Trial mutations in an antibody against a phosphocarrier protein

The target is a phosphocarrier protein from an unclassified *Halanaerobium*.

Target sequence: MIEKKIKIKNNNFLRAHYVAEFVNKSISYKSNITIAFDKKEVNAKNIIEVMNLRLDIDNKIEIKASGEDEKTAVIELKAFVNDETKTTNN

Starting antibody, heavy chain (HC) then light chain (LC), each numbered sequentially from its own first residue: VH: EVKLLESGPGLVQPSQTLSLTCTVSGFSLTKYGVSWVRQPPGKGLEWIAAIMNNGNIQYNSALKSRLSINRDTSKSQVFLKMNSLQTEDTAIYFCTRSVQFGGPDYWGPGTMVTVSS VL: DIQMTQSPPSLSASLGDKVTITCQASQDVIFLLAWYQQKPGKAPRQLIRYADMLDLGTPSRFSGSGSGRDFSFSISNVASEDIASYYCLQAFIGSTFGAGTKLEIK

Nothing here was measured in a laboratory: the structures are computed models, and each effect was called from how a structure prediction model scored the interface.

The first mutant combined HC V99L with LC Y50F. HC V99, in CDR-H3, made only slight contact with the target's N24. LC Y50, in CDR-L2, lay against the target's H17, A20 and E21. Together the two mutations were predicted to be harmful, and the starting antibody remained the current lead. The mutant's interface was not modelled with confidence, so no new contacts can be read. LC Y50F removes only a polar hydroxyl and HC V99L adds only a little bulk; the contacts do not show which mattered.

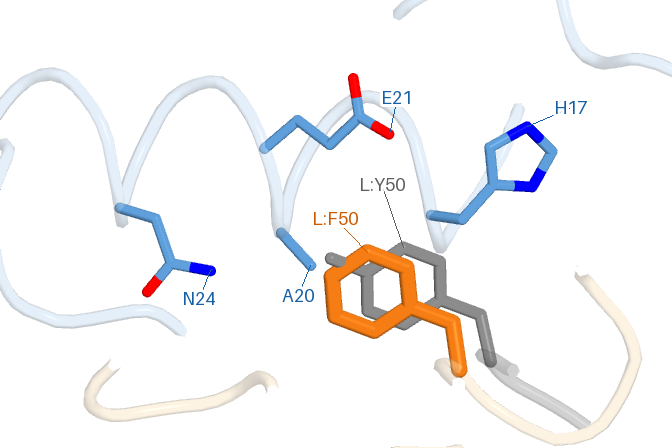
LC Y50F, with the old side chain in gray, the new one in orange and the target's H17, A20, E21 and N24 in blue. Here and below, any dashes link polar atoms that lie close in one sampled model; the text goes by what most predictions agree on, which may be fewer bonds.

LC I30T changed a CDR-L1 residue whose greasy side chain packed against the target's M51. The model called this single mutation harmful, so I30 stayed. Contacts for T30 could not be assigned reliably. Threonine is smaller and more polar than isoleucine, which probably makes it a poorer partner for methionine.

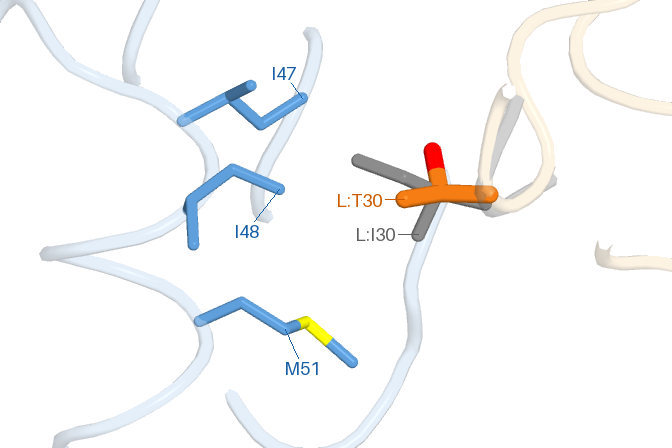
LC I30T beside the target's I47, I48 and M51.

The next mutant carried HC F101P + LC F31M. HC F101, in CDR-H3, packed against the target's V23, I27 and I47, while LC F31, in CDR-L1, packed against A16, A20 and M51. The prediction was again harmful, and neither mutation was kept. No trustworthy placement emerged for either new residue. Both mutations remove an aromatic ring from a nonpolar contact, which may explain the loss, but the pair cannot say which ring counted.

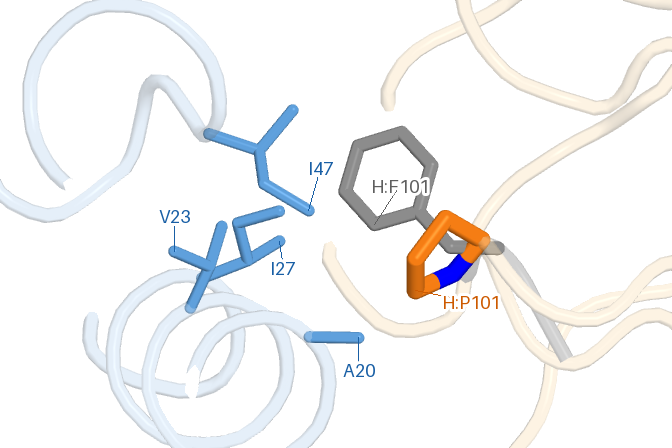
HC F101P beside the target's A20, V23, I27 and I47.

LC L32Y was tried alone. L32, in CDR-L1, packed against the target's I47. Tyrosine here was predicted to be harmful, and the current lead did not change. The new side chain's contacts were too uncertain to describe. Tyrosine is larger than leucine and carries a polar hydroxyl, so it may have fitted poorly in a space that suited leucine.

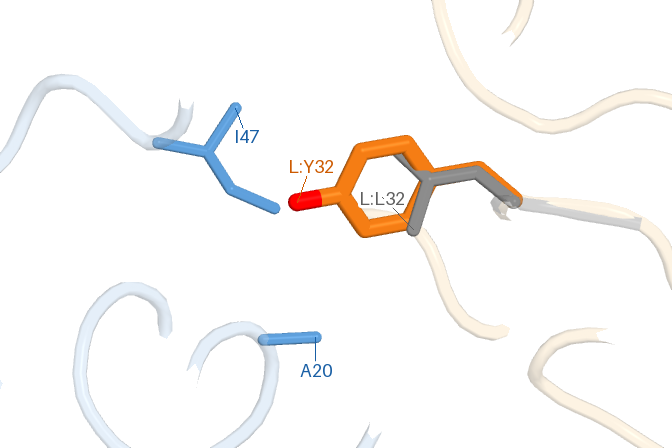
LC L32Y, laid onto the earlier design's pose, with the target's A20 and I47.

HC N54K + LC L54Q altered two CDR-H2 and CDR-L2 residues that share a number but sit on different chains. HC N54 packed against the target's I27, and LC L54 only grazed N90. This mutant, too, was predicted to be harmful and was set aside. Its interface was not confidently resolved. A charged lysine is an unlikely match for isoleucine, though the part played by LC L54Q remains unknown.

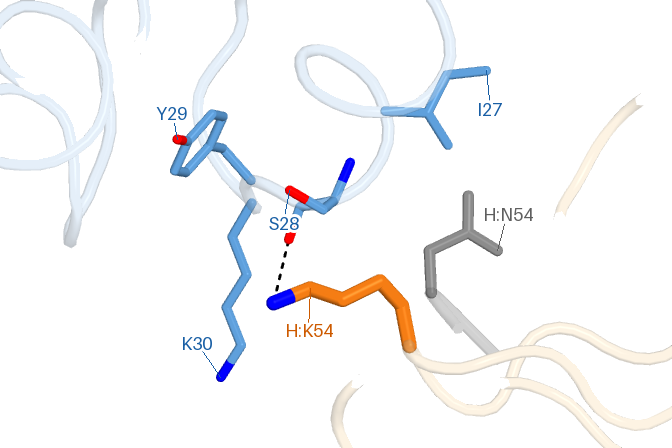
HC N54K near the target's I27, S28, Y29 and K30.

HC Q100K + LC Y50Q came next. HC Q100, in CDR-H3, formed a hydrogen bond through its backbone to the target's N24 and packed against I27; LC Y50 still covered H17, A20 and E21. The expected effect was harmful, and both original residues were retained. No new contacts could be read with confidence. Glutamine lacks the aromatic ring of tyrosine, a plausible cost at LC 50, but HC Q100K may have contributed as well.

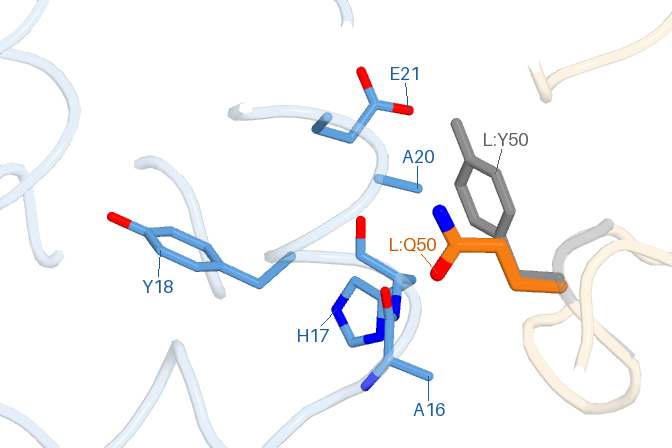
LC Y50Q, laid onto the earlier design's pose, with the target's A16, H17, Y18, A20 and E21.

LC L32F + LC R49Y paired the CDR-L1 position that touched the target's I47 with a framework arginine that had no steady contact with the target. The mutant was predicted to be harmful, leaving the current lead in place. Again the model gave no dependable view of the new side chains. Phenylalanine is bulkier than leucine, so limited room at LC 32 is a possible cause, one that would also fit the result for L32Y.

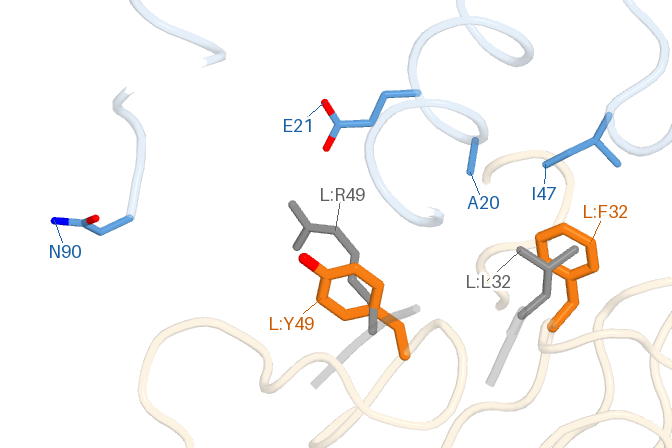
LC L32F and LC R49Y near the target's A20, E21, I47 and N90.

HC N53L replaced a polar CDR-H2 residue that packed against the target's S28. It was predicted to be harmless, with no clear change either way, and was not carried forward. L53 still packed against S28. The preserved contact suggests that this spot does not depend on asparagine's polar group.

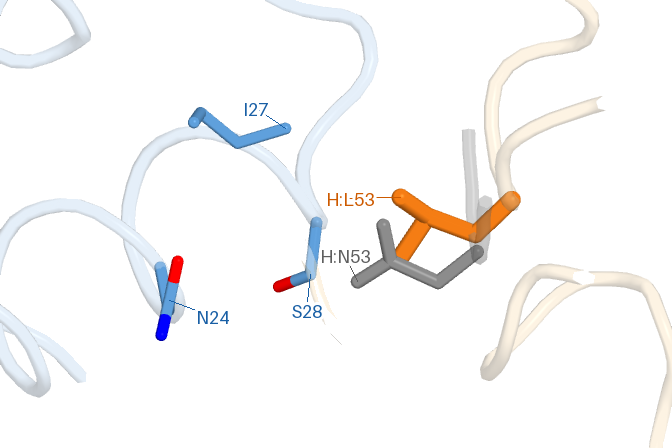
HC N53L beside the target's N24, I27 and S28.

LC R49I + LC Y50A changed neighboring residues: R49, without a steady target contact, and Y50, packed against the target's H17, A20 and E21. The computed effect was harmful, so neither was adopted. The new contacts could not be established. Alanine is far smaller than tyrosine and would leave much of that surface uncovered, a likely reason, although R49I was changed at the same time.

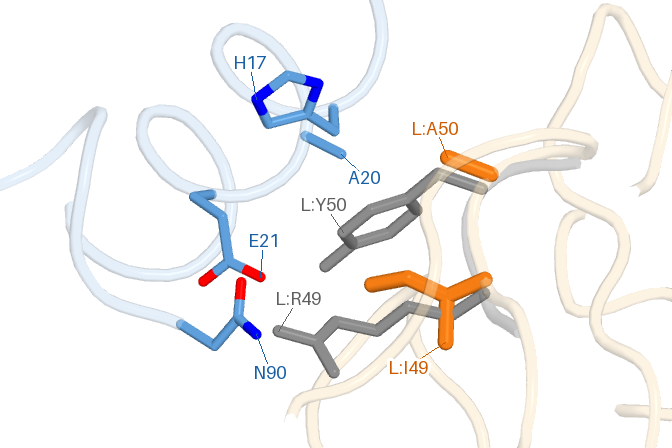
LC Y50A and LC R49I, laid onto the earlier design's pose, with the target's H17, A20, E21 and N90.

HC D105G + LC L54R joined a CDR-H3 residue with no steady target contact to the CDR-L2 leucine that grazed the target's N90. This pair was predicted to be helpful, and both mutations were carried forward in a new current lead. G105 now touched N90 lightly, while LC R54 had no steady contact. Elsewhere, HC R97 hydrogen-bonded to N90's backbone, HC G102 bonded to N90 through its own backbone, and HC V99 packed against N90; LC M53 lost its contact there. Glycine's small size and flexibility may have let CDR-H3 settle closer to N90, but the pair does not isolate its effect.

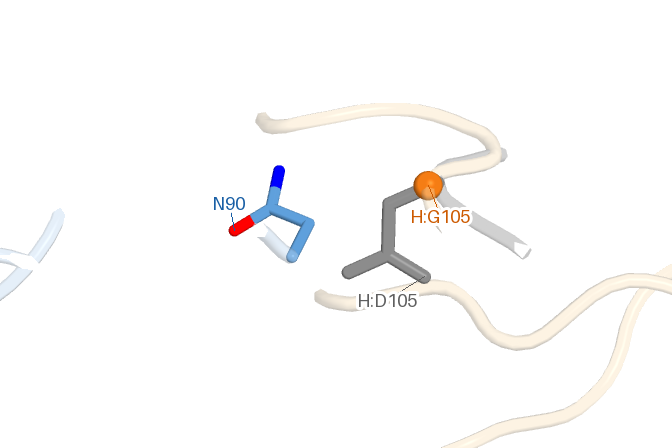
HC D105G beside the target's N90.

HC N53R + HC N54D placed two charged residues in CDR-H2. In the current lead, N53 packed against the target's S28 and N54 just brushed I27. The mutant was predicted to be severely harmful, and the current lead was kept. Neither new side chain could be placed with confidence. Since N53L had been harmless, the added charge is a more likely problem than the loss of asparagine at 53, though the two mutations were not separated.

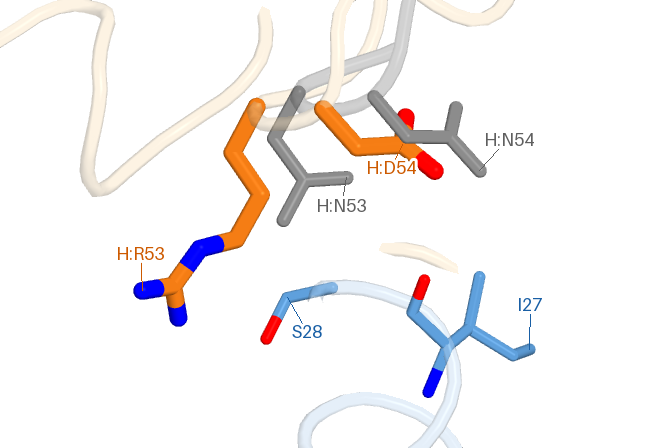
HC N53R and HC N54D near the target's I27 and S28.

HC G102H + LC R54L was built on that lead. G102, in CDR-H3, hydrogen-bonded through its backbone to the target's N90; LC R54 had no steady contact, and R54L restored the starting leucine. The mutant was predicted to be greatly helpful, and both mutations were carried forward. H102 hydrogen-bonded to the target's E21 and N90 and packed against T88, whereas L54 made no steady contact. HC Y32 also gained packing on N89, LC Q46 a hydrogen bond to N90, and LC Y50 one to E21. In exchange, HC Q100 lost its backbone bond to N24, HC Y106 its packing on N90, and LC R49 its bond to T88's backbone. Histidine offers a polar ring where glycine has no side chain, which probably accounts for the new contacts at 102, if not for the whole gain.

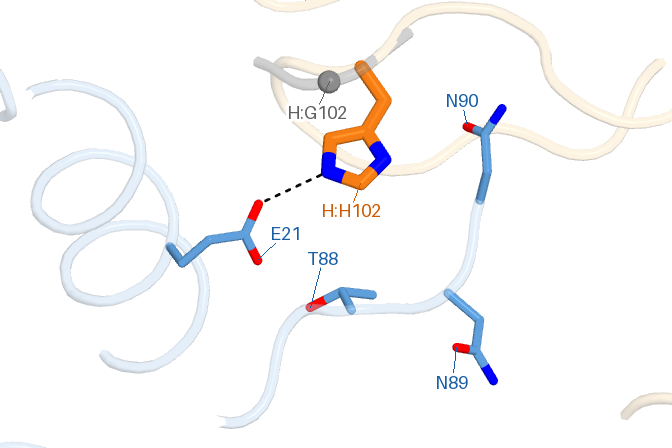
HC G102H among the target's E21, T88, N89 and N90.

HC F101I + HC G105T changed two CDR-H3 positions. F101 now packed against the target's A20, V23, N24, I27 and I47, while G105 touched N90 only lightly. The prediction was strongly harmful, and both original residues stayed. The mutant's contacts could not be trusted. Isoleucine is greasy but smaller than phenylalanine and not aromatic, so it may have filled this site poorly; G105T could also have contributed.

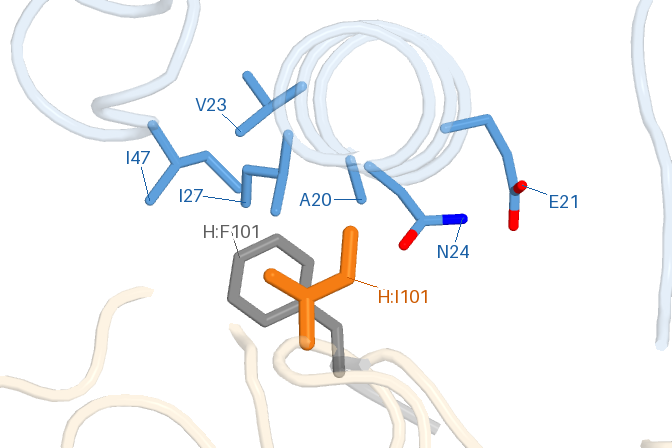
HC F101I with the target's A20, E21, V23, N24, I27 and I47.

HC G105S + LC I30K paired the glycine that lightly touched the target's N90 with the CDR-L1 isoleucine, which now packed against I48 and M51. Together they were predicted to be very harmful and were not adopted. S105 gained a hydrogen bond to N90's backbone and packed against that residue, but K30 kept only a slight touch on I48. A charged lysine among nonpolar side chains is a reasonable suspect, and the new serine contacts evidently did not make up for the loss.

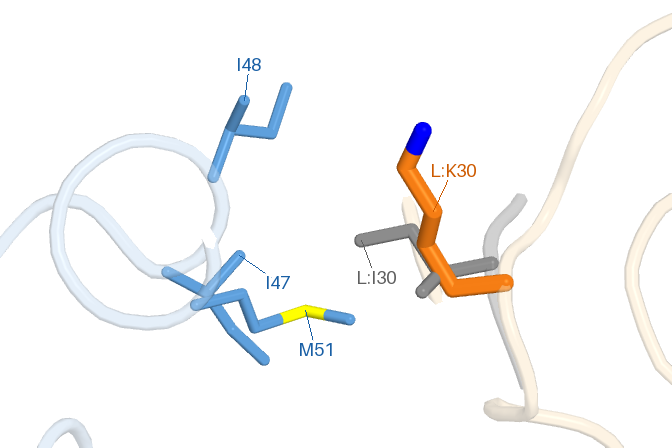
LC I30K beside the target's I47, I48 and M51.

HC F101S + LC Y50G cut back two large aromatic residues. F101 packed against the target's A20, V23, N24, I27 and I47; Y50 packed against H17, A20 and E21, with hydrogen bonds to E21 and, through its backbone, to H17. The effect was predicted to be heavily harmful, and the current lead stood. No reliable new contacts were seen. Losing so much aromatic surface at once is the probable cause, though the share owed to each position is unknown.

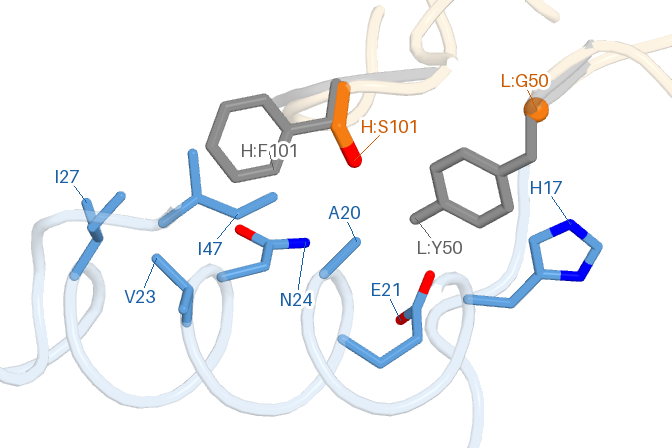
HC F101S and LC Y50G, laid onto the earlier design's pose, with the target's H17, A20, E21, V23, N24, I27 and I47.

LC F31I was tested alone. F31 packed against the target's A16, H17, A20 and M51. Isoleucine was predicted to be helpful, and it was carried forward. I31 kept A16 and H17 but gave up A20 and M51, while neighboring LC I30 gained packing on I47. The smaller side chain may have allowed that shift, but the contacts explain the improvement only in part.

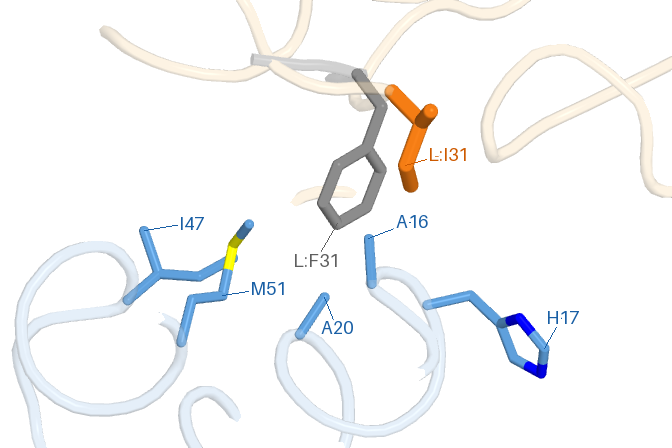
LC F31I with the target's A16, H17, A20, I47 and M51.

HC Q100L changed a CDR-H3 residue that only skimmed the target's N24 and I27. It was predicted to be harmless, making no clear difference, and was not adopted. L100 packed more firmly against N24 and I27, but HC F101 lost its contact with I47. The gain and the loss may roughly have cancelled.

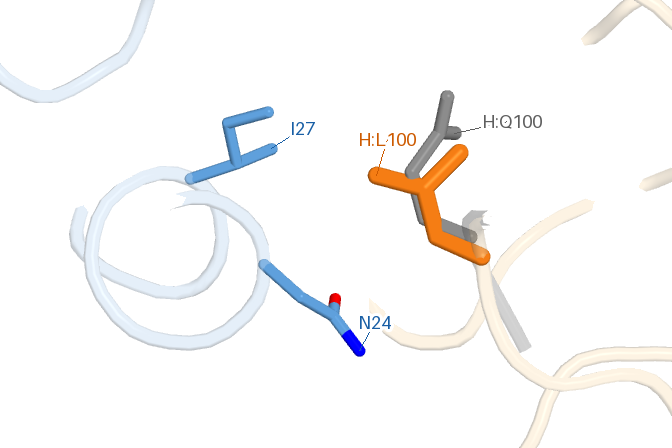
HC Q100L beside the target's N24 and I27.

The overall best was therefore the lead carrying LC F31I. Relative to the starting antibody it has HC G102H, HC D105G and LC F31I, with LC L54 back in place, and it is predicted to be far better.

Final design, HC then LC: VH: EVKLLESGPGLVQPSQTLSLTCTVSGFSLTKYGVSWVRQPPGKGLEWIAAIMNNGNIQYNSALKSRLSINRDTSKSQVFLKMNSLQTEDTAIYFCTRSVQFHGPGYWGPGTMVTVSS VL: DIQMTQSPPSLSASLGDKVTITCQASQDVIILLAWYQQKPGKAPRQLIRYADMLDLGTPSRFSGSGSGRDFSFSISNVASEDIASYYCLQAFIGSTFGAGTKLEIK

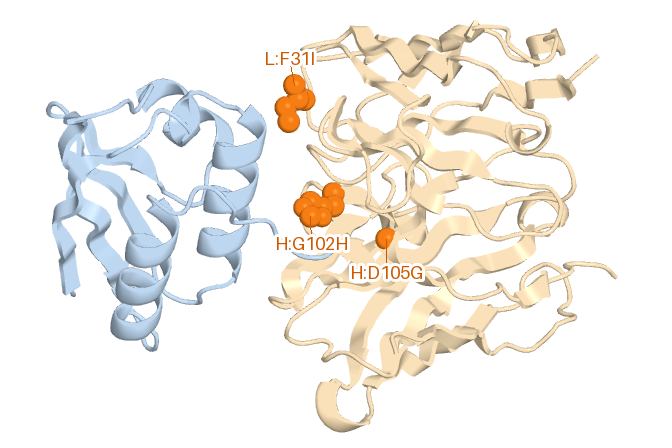
The whole final complex, with the target in pale blue, the binder in pale orange and the side chains that differ from the start as orange spheres.

For this target, the predictions favor a nonpolar center flanked by a few well-placed polar groups. At the center, HC F101 meets the target's A20, V23, I27 and I47. Proline, isoleucine and serine there all came out harmful, always alongside another mutation, so a large aromatic residue looks the safest choice. LC I30 packs against I47, I48 and M51 and should stay greasy: threonine alone was harmful, and lysine was part of a very harmful pair. LC 32 appears to favor leucine over larger aromatic residues. LC 31 accepted isoleucine in place of phenylalanine, with a predicted gain.

Toward the target's H17, A20 and E21, LC 50 seems to want tyrosine, which offers both a ring and a hydroxyl. Phenylalanine, glutamine, alanine and glycine all appeared in harmful mutants, though never alone. Near E21, T88 and N90, a histidine at HC 102 is favored for its polar contacts, and glycine at HC 105 is the best supported choice, though both arrived in pairs. At the edge, HC 53 and HC 100 tolerated leucine, so they offer some freedom. What the predictions advise against is putting charge into CDR-H2 or beside the target's isoleucines, and trimming the large side chains that cover its helices.